Engineer: The target is the divalent-cation tolerance protein CutA from Actinomycetes: MTAENVVVTTTTDSEDAARSLAAGAIEARLGACAQVLGPVTSVYRWEGAVQTEPEWRVEIKTTARRSEELTAHLLEHHTYDTPEVITTPITGGSPAYLSWLAEETR

The starting antibody Fv is: VH: EVQLQQSGAELVRPGALVKLSCKASGFILANYRIHWVKQRPEQGLEWIGWILSGYGLIIYDPRFRGKASITADTSSNTAYLQLSSLTSEDAAVYYCATIPEFARQVRFYWGQGTTLTVSA VL: DIQMTQSPSSLFASLGGKVTITCKASQDVDNVLAWFQHKPGKGPRLLIHYADRLQPGIPSRFSGSGSGRDYSFSISNLEPEDIATYYCLQRYKLYTFGGGTKLEIK

Predicted complex (target, then binder):
């Protein structure tokens, strides 16, 4: 079963950059709604040591149909060379919200 | 071993066209932004643009539109910089590079540089 | 586009001393600014990201500060291996390098 709706998530090191990515995705009608969360603490291993780094998370609700184009848009406009851009299925939600999501991303 | 290997020095005439190459080893070039950077003596570094060839994305500094054309060949794992209508101001060392934001990604790799000389 | 003005263009300093290099942006870059070291015959080495965050493995005698349009980079307790050219790089909108600072040690 393939989800019709998805959340596309990315992170960046600047709140203003995160807000810009969010706004650009909505303006291009590649997402219906985006949330900017942060700062979050990113924890990762690099060269044998665990590192921490503050970042801002952008979550964009969209349809599966638009998700590849949204991913390309984020990769084009991102300030990182190799940003995370991850797609997660929405397995359900309130019907009115999901209908609006589909309408705004046609 | 991860590296970016660039083509050799070029000597060209004004008005000509040149195509410089940058071959990646140890990683799939198409998955990463590959940048081109111009260095003139006494002028420092100028960013030309990048290509993310796996997504067909190419971005230029506005000052290099019409001058520079960035392409890639995924089968040879090679990026290219083409410079047209050459003038003495195009004489420089040109680098291809990755430019990471912090330690979570591909390291800061640069090619050895390609020297371009433009002579009358 | 964003212009970066780096000062000074060259520096002479003594071993064990301290130097400071500045970069001024033509507009706010929200701390999305890096400092790196470039030595002849070698690829550049990233020292500082996000204006003031030291890369793993870089000695604490390197530091960065600033916000908005005005950024500074310092090296304390200078060592012979610090002879290099130093650049700032803004990554907020496209990429712009500063003009570089050539450091020589007497």

None of these binders has been made or tested; their structures and binding effects are predictions.

The first mutant is VH Y32->V / VH T98->S / VL R53->F / VL R91->P, numbered sequentially along each chain; residues without VH or VL are CutA's. VH Y32 rests on T82, VH T98 and VL R91 graze D81 and T79 respectively, and VL R53 pairs with E53 and hydrogen-bonds to the P54 backbone. What happens?

Analyst: The combination is predicted to be severely damaging. No reliable pose emerges, so there are no new contacts to interpret. Losing the salt bridge or forcing proline into CDR-L3 could contribute. The starting design remains the reference.

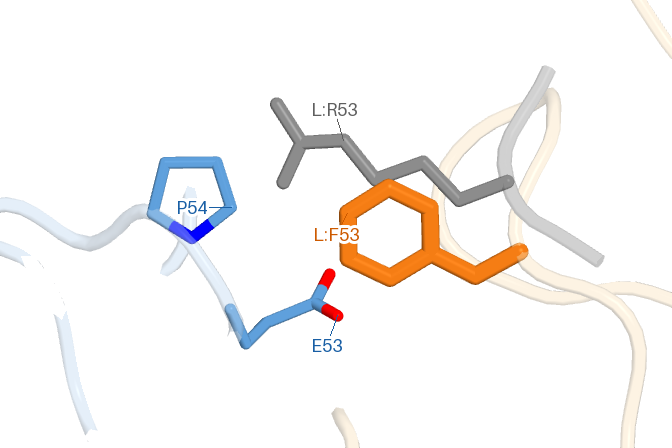
VL R53->F near E53 and P54, overlaid on the earlier pose, with the old side chain gray, the new one orange and target residues blue. In every panel, a dashed line is a polar contact in that particular model; a bond that most other predictions lack is treated as absent in the text.

Engineer: What about VH Y32->F / VL R91->N, at the same positions beside T82 and T79?

Analyst: The calculation strongly disfavors it and again cannot place the binder with confidence. Phenylalanine removes only a hydroxyl, whereas asparagine removes a charge near an acidic loop. That makes VL R91 a plausible suspect, though neither mutation is isolated.

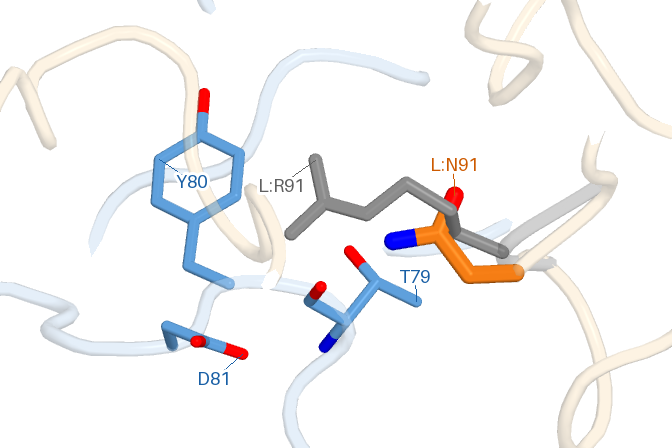
VL R91->N, overlaid on the earlier pose, with T79, Y80 and D81.

Engineer: VL Y92 in CDR-L3 lies against D16. How does VL Y92->I fare?

Analyst: It is predicted to be tolerated, with no gain, so the reference stays. Isoleucine leans on A17 instead, apparently exchanging one modest contact for another.

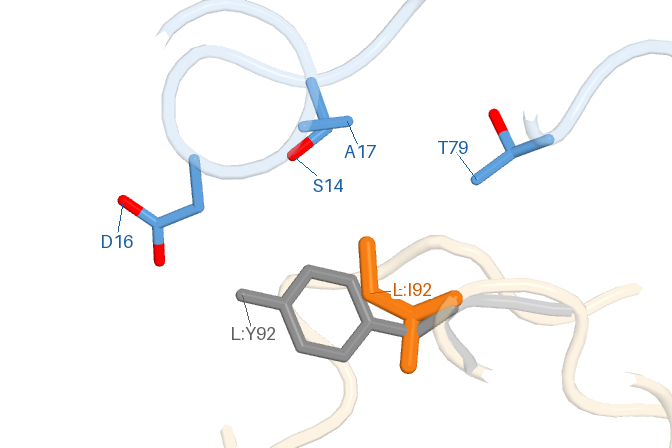
VL Y92->I with S14, D16, A17 and T79.

Engineer: Take VH T98->S / VH I99->L / VL R53->K / VL Y92->L. The old VH residues meet D81, VH I99 through a backbone hydrogen bond; the VL pair touches E53, P54 and D16.

Analyst: Little change is expected, and none is kept. Lysine preserves the E53 salt bridge but loses P54, serine has no lasting contact, and the leucines only brush D81 and T79. Retaining the positive charge may be why the set is accommodated.

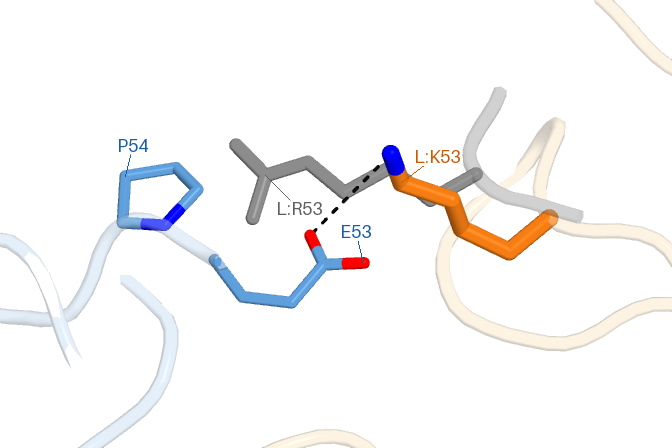
VL R53->K with E53 and P54.

Engineer: And VH F102->I / VL V32->I? The CDR-H3 phenylalanine contacts Y44, E53 and Y80, while the CDR-L1 valine hardly reaches D13 and S14.

Analyst: This pair is expected to help greatly and becomes the reference. VH I102 sits against Y44 and W46, VL I32 reaches D13 and T79, and the VH E101 backbone gains a hydrogen bond to T82. The isoleucines probably fit these surfaces more closely, although their contributions cannot be separated.

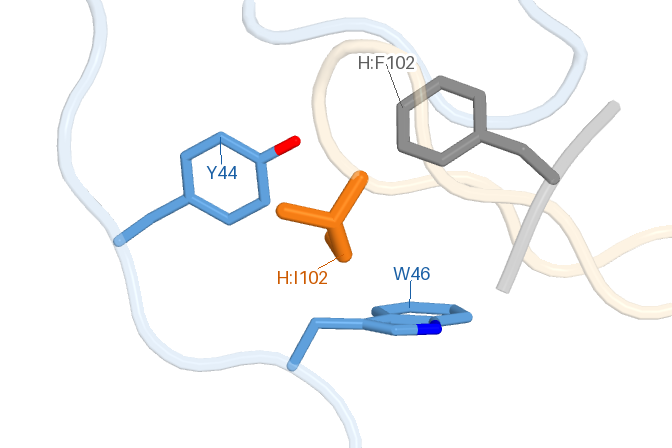
VH F102->I with Y44 and W46, the old binder overlaid on the new pose.

Engineer: Next is VH L57->I / VH V106->I / VL I32->F / VL Y95->K. In that order, the old residues cover L75 and E76, skim W46, contact D13 and T79, and hydrogen-bond to D81.

Analyst: Heavy damage is predicted. The pose shifts: VH I57 loses L75, VH I106 grazes T82, VL F32 trades D13 for A17, and VL K95 scarcely reaches D81. The bulky phenylalanine may displace the binder, but any of the four could contribute.

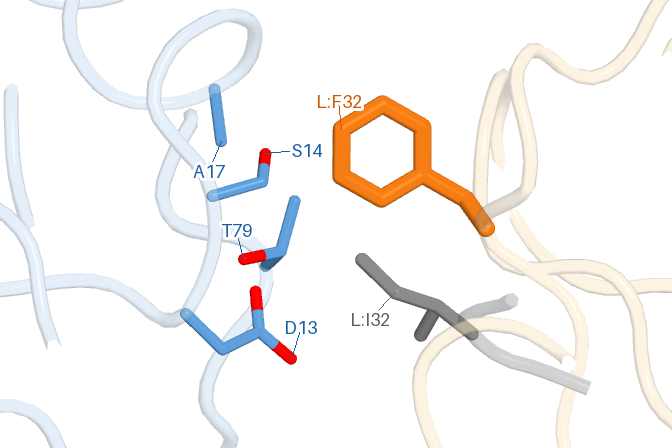
VL I32->F with D13, S14, A17 and T79.

Engineer: Consider VH R33->N / VH W50->Y / VH Y55->L / VL Y95->K. VH R33 bonds to D81 and the backbones of L75 and H78. VH W50 covers E76, VH Y55 lies along helix residues T71, A72 and L75, and VL Y95 bonds to D81.

Analyst: This is expected to hurt badly, and no dependable pose is found. Disturbing both the helix packing and the bonds around D81 probably removes too much support.

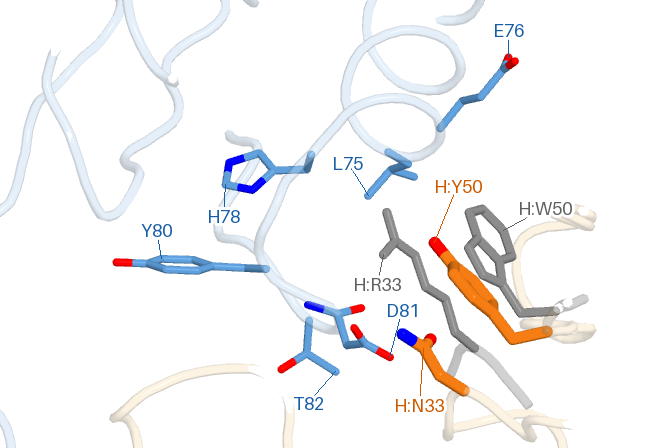
VH R33->N / VH W50->Y, overlaid on the earlier pose, with L75, E76, H78 and D81.

Engineer: VH E101 in CDR-H3 rests on Y80 and hydrogen-bonds to the D81 backbone, but its charge sits near the acidic D13 and D81. What does VH E101->R do?

Analyst: It is strongly disfavored by the calculation. Arginine gains a salt bridge to D13 and retains Y80, yet the bond to the D81 backbone disappears, as does a salt bridge between VL R91 and D81. Those losses seem to outweigh the better charge match.

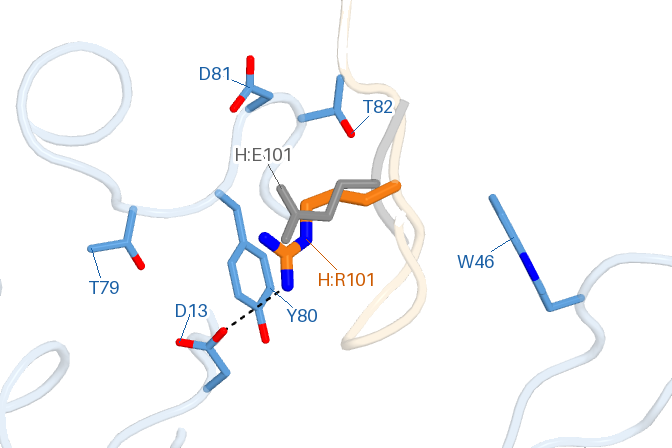
VH E101->R with D13, Y80, D81 and T82.

Engineer: Its neighbor VH P100 only grazes W46 and T82. How about VH P100->F?

Analyst: That is predicted to be advantageous and joins the reference. Phenylalanine touches the same residues just as lightly, so direct contacts do not explain the gain. The loop may settle differently, since VH E101 is no longer close to D13, though VH R104 also loses its salt bridge to E53.

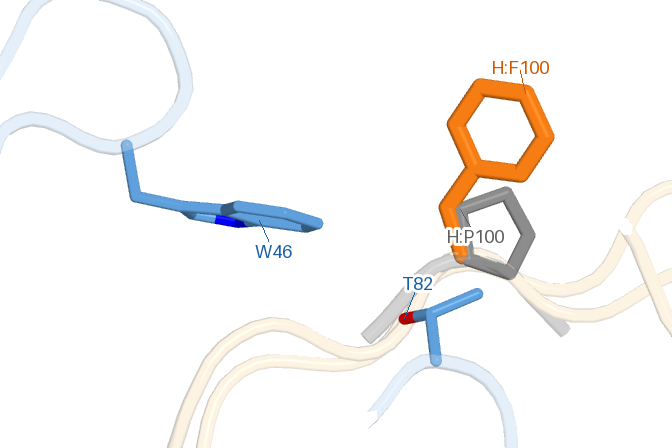
VH P100->F with W46 and T82.

Engineer: What of VH R33->T alone? This CDR-H1 arginine pairs with D81 and bonds to the L75 and H78 backbones.

Analyst: The predicted damage is large. Threonine still hydrogen-bonds to D81, but the salt bridge and both backbone bonds vanish. The site appears to need arginine's reach and its charged group, which can donate hydrogen bonds to several partners at once.

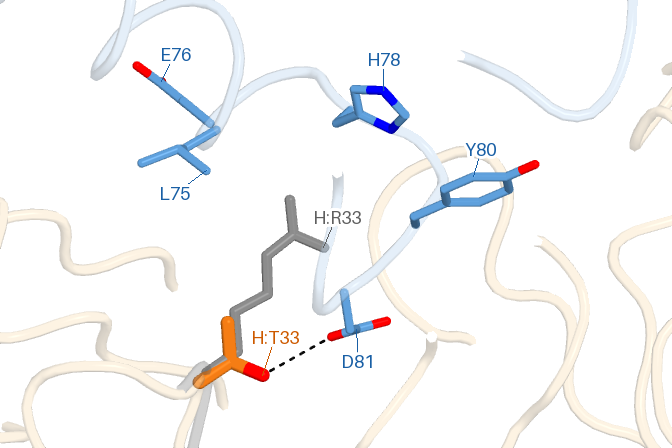
VH R33->T with L75, H78 and D81.

Engineer: In VH L52->A / VH R107->S, the original CDR-H2 leucine lies against L75, and the CDR-H3 arginine contacts W46 and pairs with E47. What is the result?

Analyst: The calculation strongly disfavors the pair. Alanine makes no persistent contact, and serine hardly reaches W46 or E47. Shortening these side chains removes both hydrophobic packing and a salt bridge; either loss could be responsible.

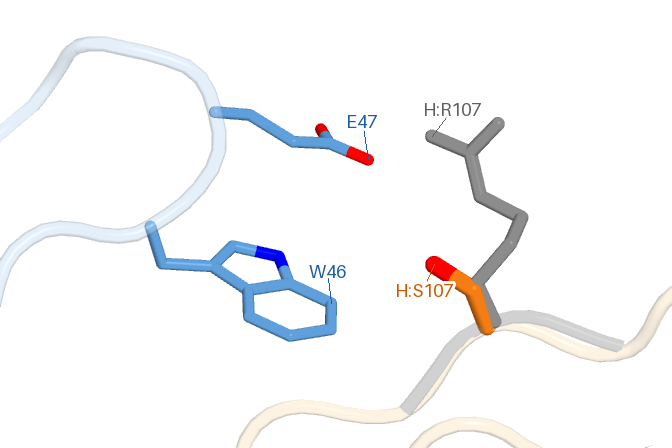
VH R107->S with W46 and E47.

Engineer: VH Q105 nestles against Y44, W46 and Q51, hydrogen-bonding to Q51. Does VH Q105->N matter?

Analyst: It is predicted to be neutral and is not adopted. The shorter amide retains W46 and bonds to Y44 instead, which looks like an even trade.

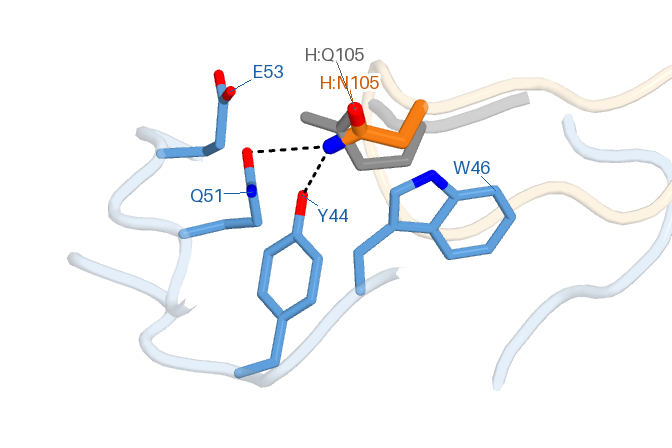
VH Q105->N with Y44, W46 and Q51.

Engineer: How does VH Y32->S / VH V106->D compare? The tyrosine rests on T82 and the valine skims W46.

Analyst: It is expected to hurt. Serine loses T82, while aspartate still only skims W46. The missing ring, or extra negative charge near an acidic target, could account for it.

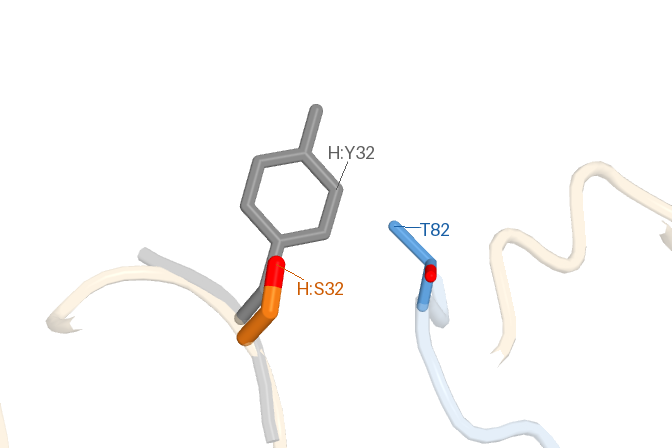
VH Y32->S with T82.

Engineer: Now take VH E101->Q / VH Q105->N / VH V106->L / VL Y95->R. The glutamate contacts Y80, T82 and the D81 backbone, close to D81's charge. The glutamine meets Y44, W46 and Q51, the valine grazes W46, and the tyrosine bonds to D81.

Analyst: The calculation favors this mutant, making it the reference. VH Q101 preserves the hydrogen bonds without the negative charge, VH N105 bonds to both Y44 and Q51, and VL R95 forms a salt bridge with D81. VH L106 remains marginal. A better charge balance around D81 is a reasonable explanation, but no single mutation can take the credit.

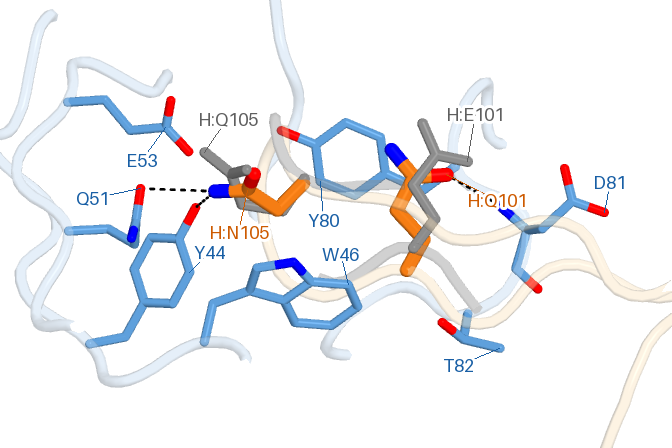
VH Q105->N / VH E101->Q with Y44, W46, Q51, Y80, D81 and T82.

Engineer: VH R107 pairs with E47, and VL R95 with D81. What follows from VH R107->K / VL R95->S?

Analyst: The pair is predicted to be tolerated, leaving the reference unchanged. Lysine only brushes W46 and E47, and serine has no stable contact. Both salt bridges go, suggesting that neither is essential here.

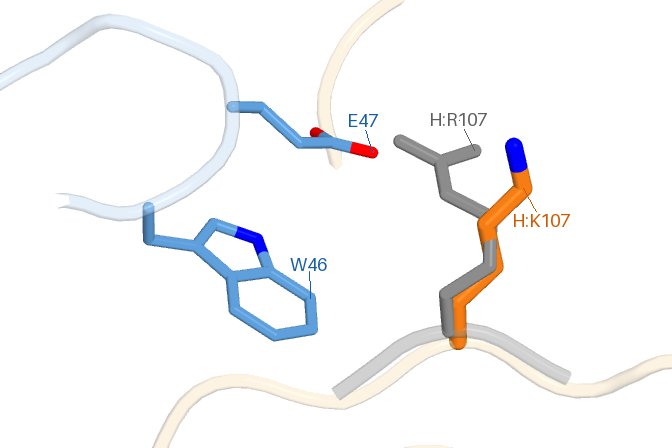
VH R107->K with W46 and E47.

Engineer: And VH R104->K / VL Y50->H? The arginine contacts D13 and E53 and bonds to the D13 backbone; the CDR-L2 tyrosine also hydrogen-bonds to D13.

Analyst: They are expected neither to help nor to hurt, and are not kept. Both replacements stay against D13 without those hydrogen bonds, and the lysine's backbone bonds to E53. Covering this patch may matter more than the exact bonds.

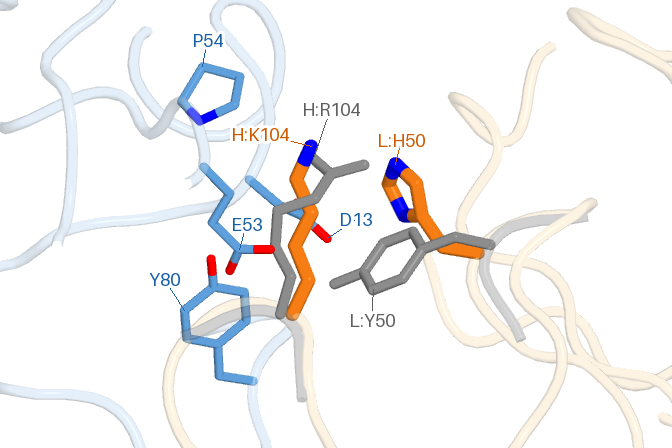
VH R104->K / VL Y50->H with D13, E53, P54 and Y80.

Engineer: VH Q101 rests on Y80 and bonds to the D81 backbone and, through its own backbone, to T82. What about VH Q101->L?

Analyst: It is predicted to be very damaging. Leucine retains Y80 and T82, but its side chain cannot hydrogen-bond to the D81 backbone, and VL R91 again loses its salt bridge. Glutamate and glutamine make that backbone bond while arginine and leucine do not, which suggests that the position depends on it.

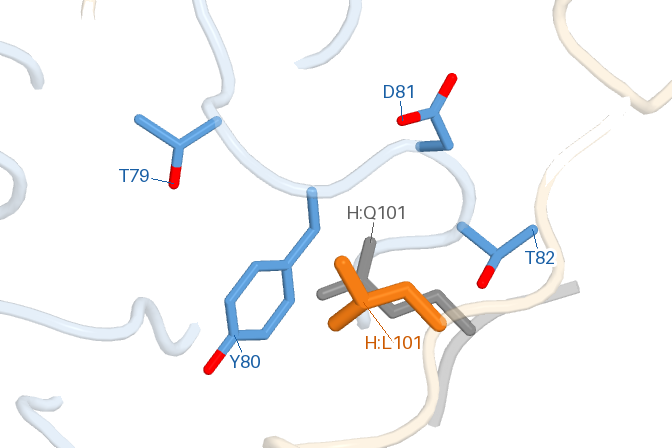
VH Q101->L with T79, Y80, D81 and T82.

Engineer: Which design comes out best overall?

Analyst: The one carrying VH P100->F / VH E101->Q / VH F102->I / VH Q105->N / VH V106->L / VL V32->I / VL Y95->R. It is strongly favored over the start, and its interface is predicted with confidence.

Its sequence is: VH: EVQLQQSGAELVRPGALVKLSCKASGFILANYRIHWVKQRPEQGLEWIGWILSGYGLIIYDPRFRGKASITADTSSNTAYLQLSSLTSEDAAVYYCATIFQIARNLRFYWGQGTTLTVSA VL: DIQMTQSPSSLFASLGGKVTITCKASQDVDNILAWFQHKPGKGPRLLIHYADRLQPGIPSRFSGSGSGRDYSFSISNLEPEDIATYYCLQRYKLRTFGGGTKLEIK

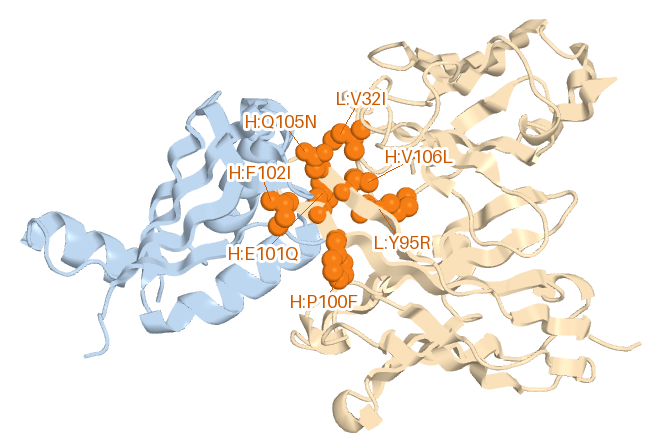
The final complex, with CutA pale blue, the binder pale orange and side chains that differ from the start as orange spheres.

Engineer: What does this target want from a binder?

Analyst: The predictions favor a precise polar grip on the loop from H78 to T82. The clearest preferences are arginine at VH 33, reaching D81 and nearby backbone, and a side chain at VH 101 that bonds to the D81 backbone, with glutamine in the best design. VL R91 and VH Y32 also seem worth keeping, though that evidence comes from combined mutations.

Around this center, they favor hydrophobic coverage: isoleucine at VH 102 against Y44 and W46 together with isoleucine at VL 32, and the original aromatic and aliphatic CDR-H2 residues along the helix around L75. Phenylalanine at VH 100 is expected to help, perhaps indirectly. There is more freedom at VL 92 and VL 95, and for conservative changes at VH 104, VH 105, VH 107, VL 50 and VL 53.

The predictions argue against shortening VH R33, stripping several packing contacts together, or giving up the bond to the D81 backbone. Even on this acidic surface, an extra salt bridge does not guarantee better predicted binding.